# Editing a minibinder against a bacterial response regulator domain

The starting design is a helical, 93-residue minibinder set against a bacterial response regulatory domain-containing protein.

Target: MAKKIMVVDDDKEITSYLTQLFKDNGYETVEANDGSEAHDIVAKEKPDLITLDLEMPNEWGPRFYRKLTQNPELKKIPIIVISGLPSNQYAIQKAVASLTKPFDRDELLKIVKQTIG

Starting design: NEFLKLVKEILPMALKELPKIFKSKKDAEKWLEEEKKEFGVDKVKPGQKVDPKLLNRLQEAAKVIKAKIAKGELVSPADVQILFQIIADIVDQ

Predicted structure:
């Protein structure tokens, strides 16, 4: 059964890259380009893992995360933070990992496989 | 207490820095007030019990942001939200 990864980033080059990377490695994907869109999609799609950028102009990642934590079912979804922001390592207490852009492809894939198989 | 001192430091810092990136001071103030409510920063109590690990996390995040200010770098809205999320973790337990 294919696991589903939700890719949240306002940069469409990043979302396209990650989507292709994950699909090539046997995962299903869904994309969101801001926190408001991401919130609607996560409730519908219930992904097995989320990759989350923190700097998104319409609704920034930390606010999206705050909304997730208020839902008992959705707060269990593992999150990998992928961001250029220096404070990103402190952003999400329960994040599985925090990667700084630019990130290592093989490191990301390793973490994803360790987290959801 | 160290937590209350840090919260009281963070709010004026955000009010000073955010107008540098919003269209107006009024826009920055409105945004900040909404975020305070969203993250529950208004619920911080004088006798708030604080997990030492979460306090250290808040101190480290604040240190990073203070370093940005010292270098003349802009503080992003996400930076402020990161601080507020850690405060929320402390309040919500």
């Amino acid at each position: 059964m294919a696991k589903k990864i939700m890719v949240v980033d306002d940069d469409k080059e990043i979302t396209s890259y990650l989507t292709q990377l994950f699909k090539d490695n046997g995962y299903e994907t869904v994309e969101a380009n801001d926190g408001s869109e991401a919130h609607d999609i996560v409730a519908k799609e219930k992904p097995d893992l989320i990759t989350l950028d923190l700097e998104m102009p319409n609704e920034w990642g930390p606010r999206f995360y705050r909304k997730l934590t208020q839902n008992p079912e959705l707060k269990k979804i593992p999150i990998i933070v992928i961001s250029g922001l220096p404070s990103n390592q402190y952003a999400i207490q329960k994040a599985v990992a925090s990667l700084t852009k630019p990130f290592d492809r093989d490191e990301l894939l390793k973490i994803v496989k360790q987290t959801i198989g | 207490n160290e937590f209350l001192k840090l919260v009281k430091e963070i709010l004026p810092m955000a009010l000073k820095e955010l107008p540098k990136i919003f269209k107006s001071k009024k826009d920055a103030e409105k945004w900040l007030e909404e975020e305070k409510k969203e993250f529950g920063v208004d619920k911080v109590k004088p006798g708030q019990k604080v997990d030492p690990k979460l306090l250290n996390r808040l101190q480290e995040a604040a240190k990073v942001i203070k370093a940005k200010i010292a270098k003349g770098e802009l503080v992003s809205p996400a930076d402020v939200q990161i601080l507020f999320q850690i405060i929320a973790d402390i309040v919500d337990q």

Binder helix 2 meets target Arg63 and Arg66, helix 3 lies against target Tyr90, and helix 4 reaches across target Trp60, Pro62 and Ser87. All structures and binding outcomes here are computed, with none measured experimentally.

Each candidate edits the baseline, the best design so far. Residues belong to the binder unless marked as the target's.

## Histidine in place of Ile82, phenylalanine in place of Gln85

Ile82 nestles against target Leu54, Ser87 and Ala91; Gln85 touches target Tyr65. Would I regret ordering this candidate?

Prediction: Probably; modelled binding worsens. No reliable pose emerges, so contacts cannot explain the loss.

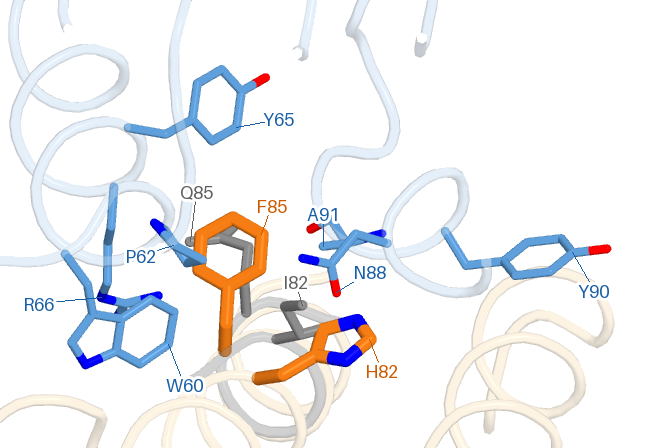
His82 and Phe85 (orange) over the old side chains (gray), with target Tyr65 and Ala91 (blue). These views use one predicted model apiece and draw its polar contacts as dashes; some don't hold up in repeat predictions, and the text doesn't count them.

## Glutamate in place of Asp79

Asp79 hydrogen-bonds to target Ser87. What does this edit mean for binding?

Prediction: Enhanced binding is expected, and Glu79 joins the baseline. It keeps the bond and reaches target Leu85, probably through its extra methylene. Ile82 also gains contact with target Tyr90.

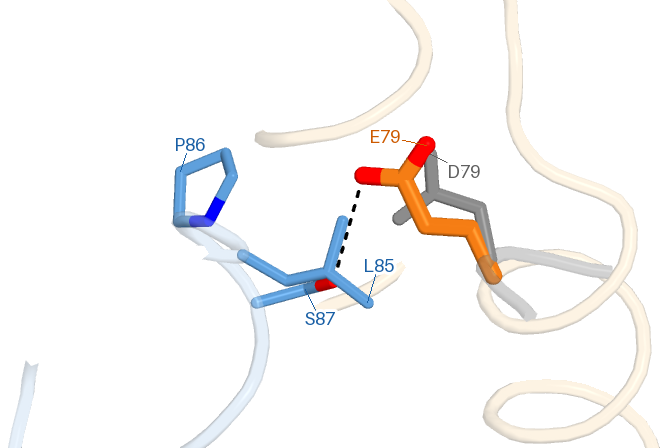
Glutamate in place of Asp79, with target Leu85 and Ser87.

## Methionine in place of Val64

Val64 rests on target Pro86 and Ser87. Is methionine harmful or helpful to the complex?

Prediction: Harmful. Met64 adds contact with target Tyr90 while Ile82 loses it, suggesting that the longer side chain disturbs neighbouring packing.

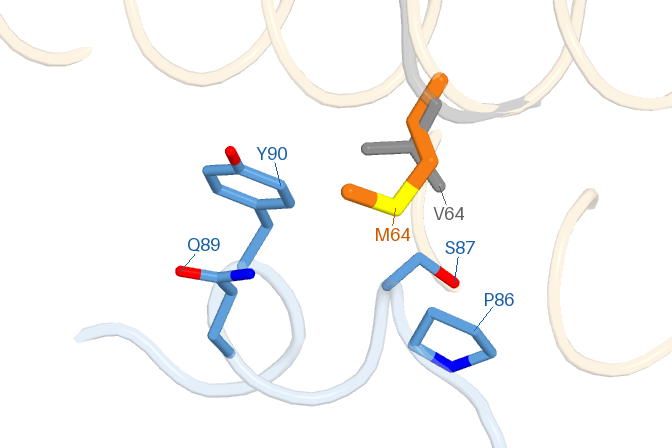
Methionine in place of Val64, with target Pro86, Ser87 and Tyr90.

## Asparagine in place of Asp92

Asp92 forms a salt bridge with target Arg66. Would I regret this edit?

Prediction: Probably; computed binding weakens. Asn92 makes no lasting contact, and Phe39 loses its backbone hydrogen bond to target Arg66. The charge may hold that arginine in position.

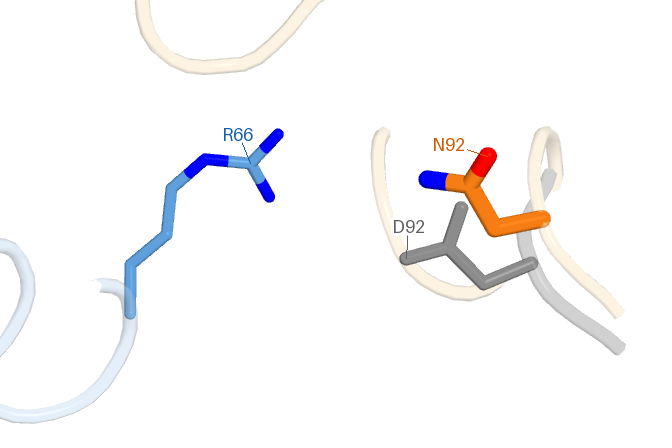
Asparagine in place of Asp92, with target Arg66.

## Valine in place of Ala88, glutamate in place of Asp89

Ala88 grazes target Arg66, and Asp89 grazes target Gln93. How does binding respond?

Prediction: Modelled binding is reduced. Val88 presses against target Arg66, Glu89 stays peripheral, and Ile82 loses target Tyr90. Helix 4 may shift, through either edit or both.

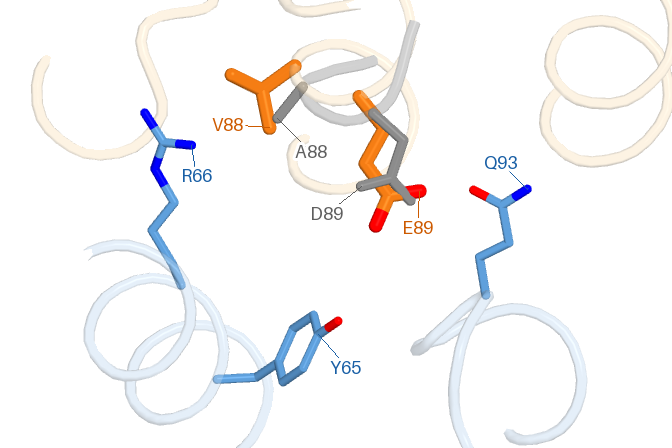
Val88 and Glu89 substitutions, with target Tyr65, Arg66 and Gln93.

## Serine in place of Asn1, glutamate in place of Gln81

Asn1 has no stable target partner; Gln81 touches target Pro62. Does this pair harm or help?

Prediction: It helps, and both edits carry forward. Glu81 adds packing against target Arg63 and a hydrogen bond to its backbone. An acid plausibly suits this basic patch, although the unengaged Ser1 is never tested separately.

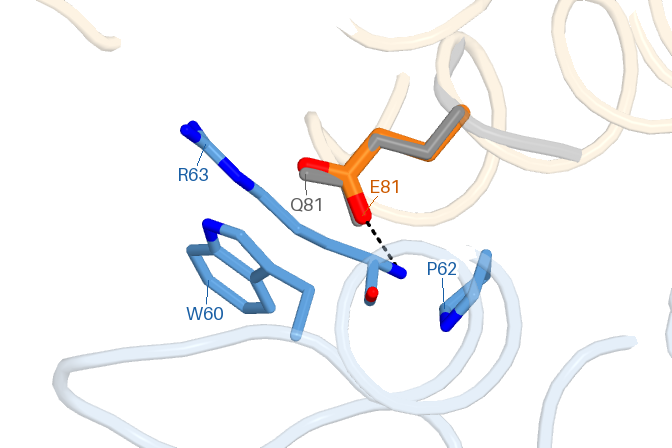
Glutamate in place of Gln81, with target Pro62 and Arg63.

## Arginine in place of Ile82

Ile82 now sits against target Ser87, Tyr90 and Ala91. Would I be sorry to order this one?

Prediction: Probably; expected binding is far worse. The binder finds no dependable placement. A long, charged side chain likely fits poorly in this snug site.

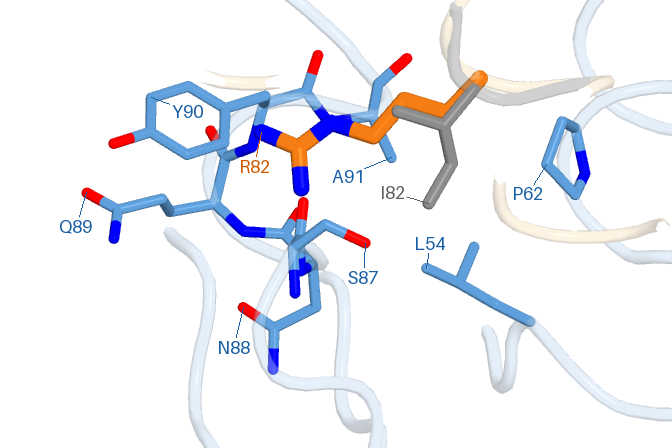
Arginine in place of Ile82, overlaid on the earlier pose, with target Ser87, Tyr90 and Ala91.

## Aspartate in place of Glu38, glutamate in place of Gly40

Glu38 salt-bridges target Arg63 and both touches and hydrogen-bonds to target Arg66, which Gly40 only brushes. What follows for binding?

Prediction: Computed binding falls sharply, leaving no trustworthy pose to inspect. The loop may need glycine's flexibility, but the shorter acid could also contribute.

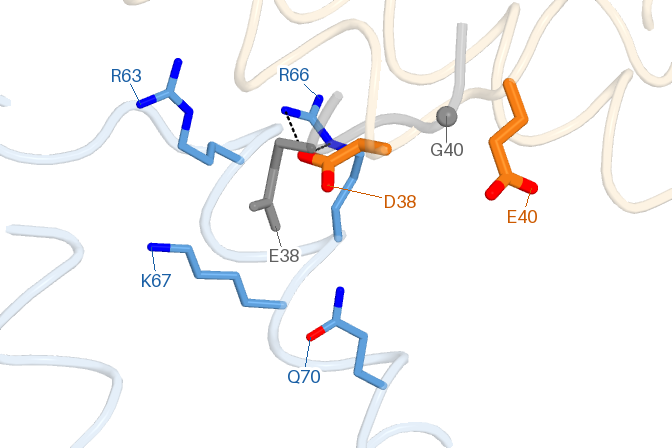
Asp38 and Glu40 substitutions, with target Arg63 and Arg66.

## Aspartate in place of Glu38, glutamine in place of Arg57

Glu38 engages target Arg63 and Arg66; Arg57 hydrogen-bonds to the target backbone at Gln89 and Tyr90. Is this pair harmful or helpful?

Prediction: Harmful. Asp38 keeps the salt bridge but loses packing against target Arg66. Gln57 trades the backbone bonds for a bond to target Gln93, and helix 3 sheds contacts. Both positions may need reach.

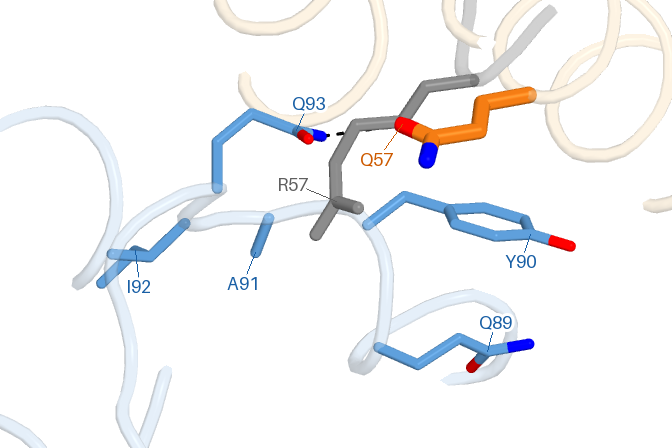
Glutamine in place of Arg57, with target Tyr90 and Gln93.

## Aspartate in place of Glu9, asparagine in place of Ile86

Glu9 makes no persistent target contact; Ile86 leans on target Tyr90. Would I regret ordering these?

Prediction: No, modelled binding improves, and both enter the baseline. Asn86 hydrogen-bonds to the backbone of target Tyr90, a residue Val64 now touches too. Asp9 stays unengaged, so satisfying a polar backbone group seems the likelier cause, though neither edit is isolated.

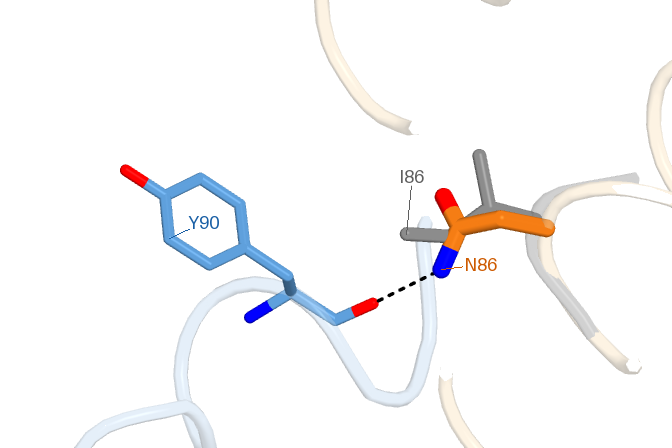
Asparagine in place of Ile86, with target Tyr90.

## Valine in place of Arg57, leucine in place of Ile82

Arg57 now bonds to the target backbone at Gln89 and Ile92; Ile82 touches target Ser87, Tyr90 and Ala91. What happens to binding?

Prediction: Greatly reduced binding is expected. Valine's side chain cannot make those bonds, and Leu82 meets target Leu54, Pro62 and Tyr90. Lost anchoring and altered branching may both matter.

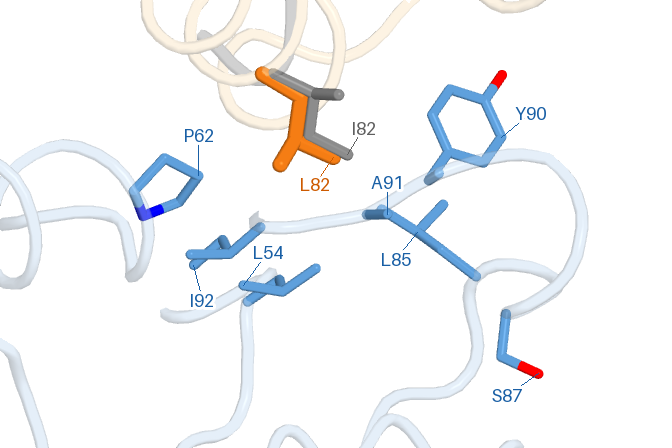
Leucine in place of Ile82, with target Leu54, Pro62 and Tyr90.

## Isoleucine in place of Glu81, methionine in place of Ile82

Glu81 bonds to the backbone of target Arg63; Ile82 adjoins target Tyr90. Do these edits harm or help?

Prediction: They harm considerably. Ile81 gains target Trp60 but lacks the bond, Met82 keeps isoleucine's partners, and helix 2 loses contacts. The missing acid may contribute, but methionine cannot be cleared.

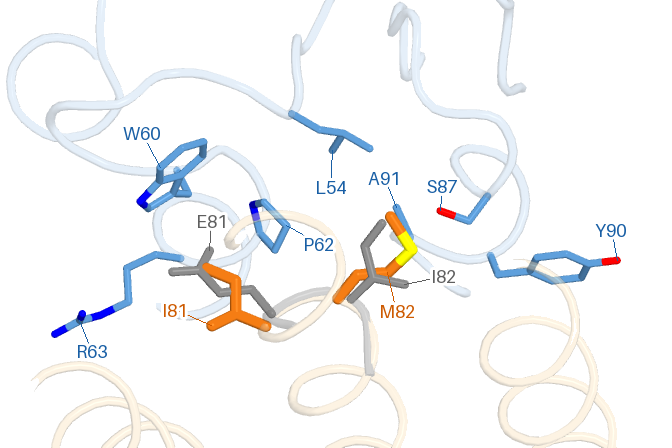
Ile81 and Met82 substitutions, with target Trp60, Arg63 and Tyr90.

## Glutamine in place of Lys68

Lys68 lies against target Pro86. Is this an order I would regret?

Prediction: Not really; computed binding is about unchanged, and the baseline keeps lysine. Gln68 preserves the contact, suggesting that charge matters little here.

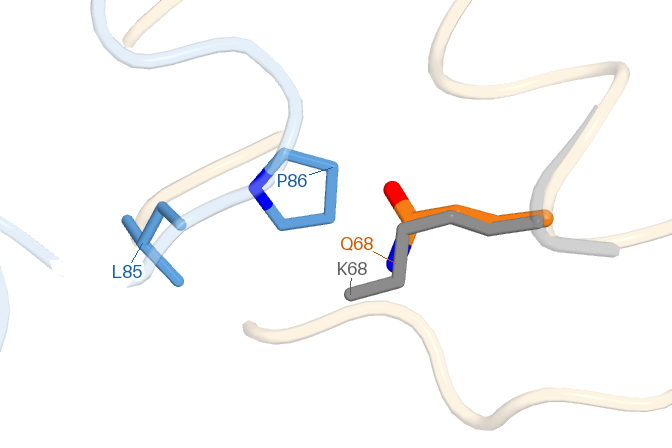
Glutamine in place of Lys68, with target Pro86.

## Tryptophan in place of Phe39, glutamate in place of Gln85

Phe39 fits against target Pro62, Arg63 and Arg66; Gln85 touches target Tyr65. What is the consequence for binding?

Prediction: Modelled binding declines. Trp39 keeps the packing but loses a backbone hydrogen bond to target Arg66. Glu85 leaves target Tyr65 to bond with the backbone of target Ile92. Either rearrangement could be responsible.

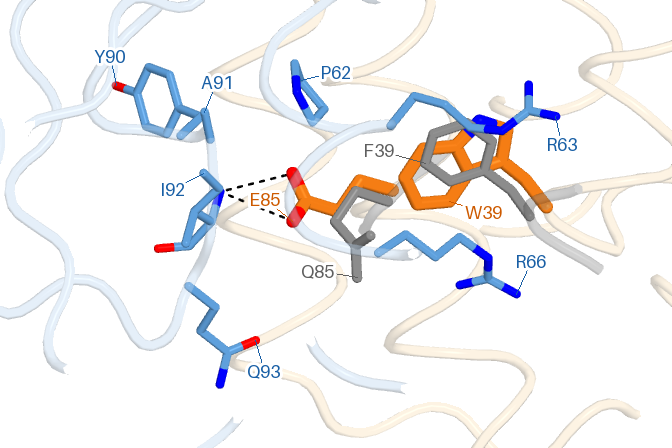
Trp39 and Glu85 substitutions, with target Arg66 and Ile92.

## Serine in place of Leu54, tyrosine in place of Ser76

Binder Leu54 touches target Gln93; Ser76 hydrogen-bonds to target Glu55. Is this candidate harmful or helpful?

Prediction: Very harmful. Ser54 swaps packing for a hydrogen bond to target Gln93, while Tyr76 merely skims target Glu55 and Leu85. Tyrosine may be too bulky to reproduce serine's bond, and losing leucine may also cost.

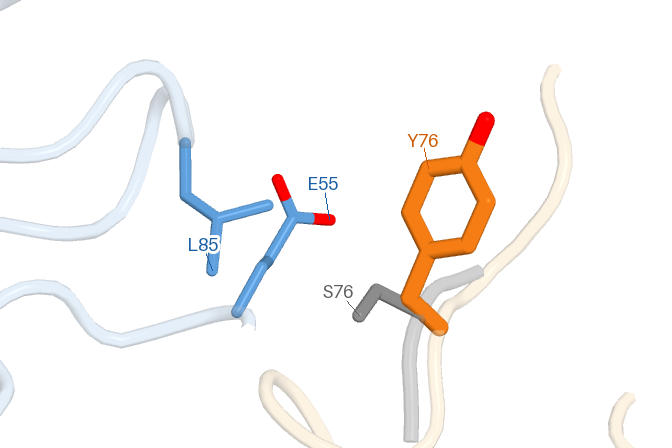
Tyrosine in place of Ser76, with target Glu55 and Leu85.

## Glycine in place of Ala61, asparagine in place of Glu81

Ala61 supports target Tyr90; Glu81 engages target Pro62 and Arg63. Would I regret this pair?

Prediction: Probably; expected binding is much worse. Gly61 scarcely reaches target Tyr90, and Asn81 loses target Arg63. Both residues may be too short, and glycine may also destabilise helix 3.

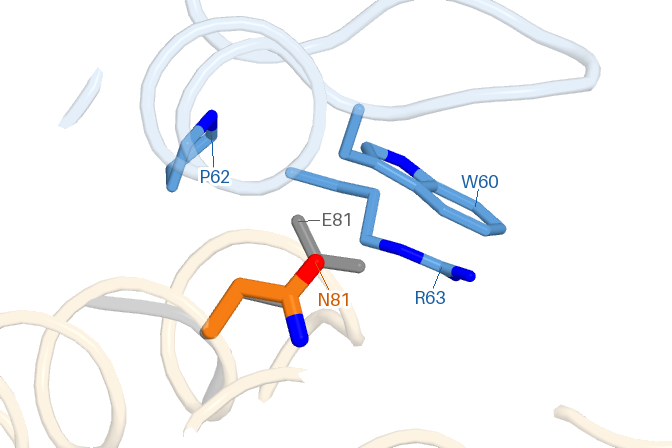
Asparagine in place of Glu81, with target Pro62 and Arg63.

## The resulting design

The best design carries Ser1, Asp9, Glu79, Glu81 and Asn86. It is predicted to bind far better than the start, with a confidently modelled interface.

Final design: SEFLKLVKDILPMALKELPKIFKSKKDAEKWLEEEKKEFGVDKVKPGQKVDPKLLNRLQEAAKVIKAKIAKGELVSPAEVEILFQNIADIVDQ

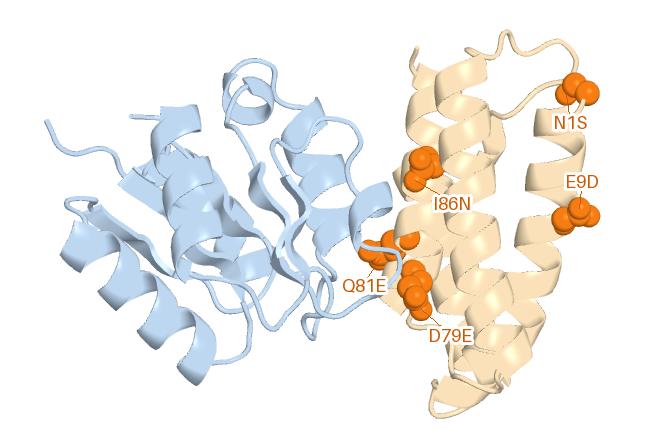
The final complex, with the target pale blue, the binder pale orange and changed side chains as orange spheres.

## What this target wants

The predictions favor acids around target Arg63 and Arg66, supplied by Glu35, Glu38, Glu81 and Asp92, with Phe39 packed alongside. Along the target's Leu85 to Gln93 stretch, they favor compact nonpolar side chains (Ala61, Val64, Ile82) amid hydrogen-bonding ones (Arg57, Glu79, Asn86). Small, polar Ser76 appears to suit target Glu55.

Single edits argue against methionine at binder position 64, the shorter acid at 79, arginine at 82 and a neutral amide at 92. Paired edits suggest, less firmly, avoiding shorter side chains at 38, 54, 57, 61 and 81, larger ones at 39, 40 and 76, and even conservative replacements for Ile82.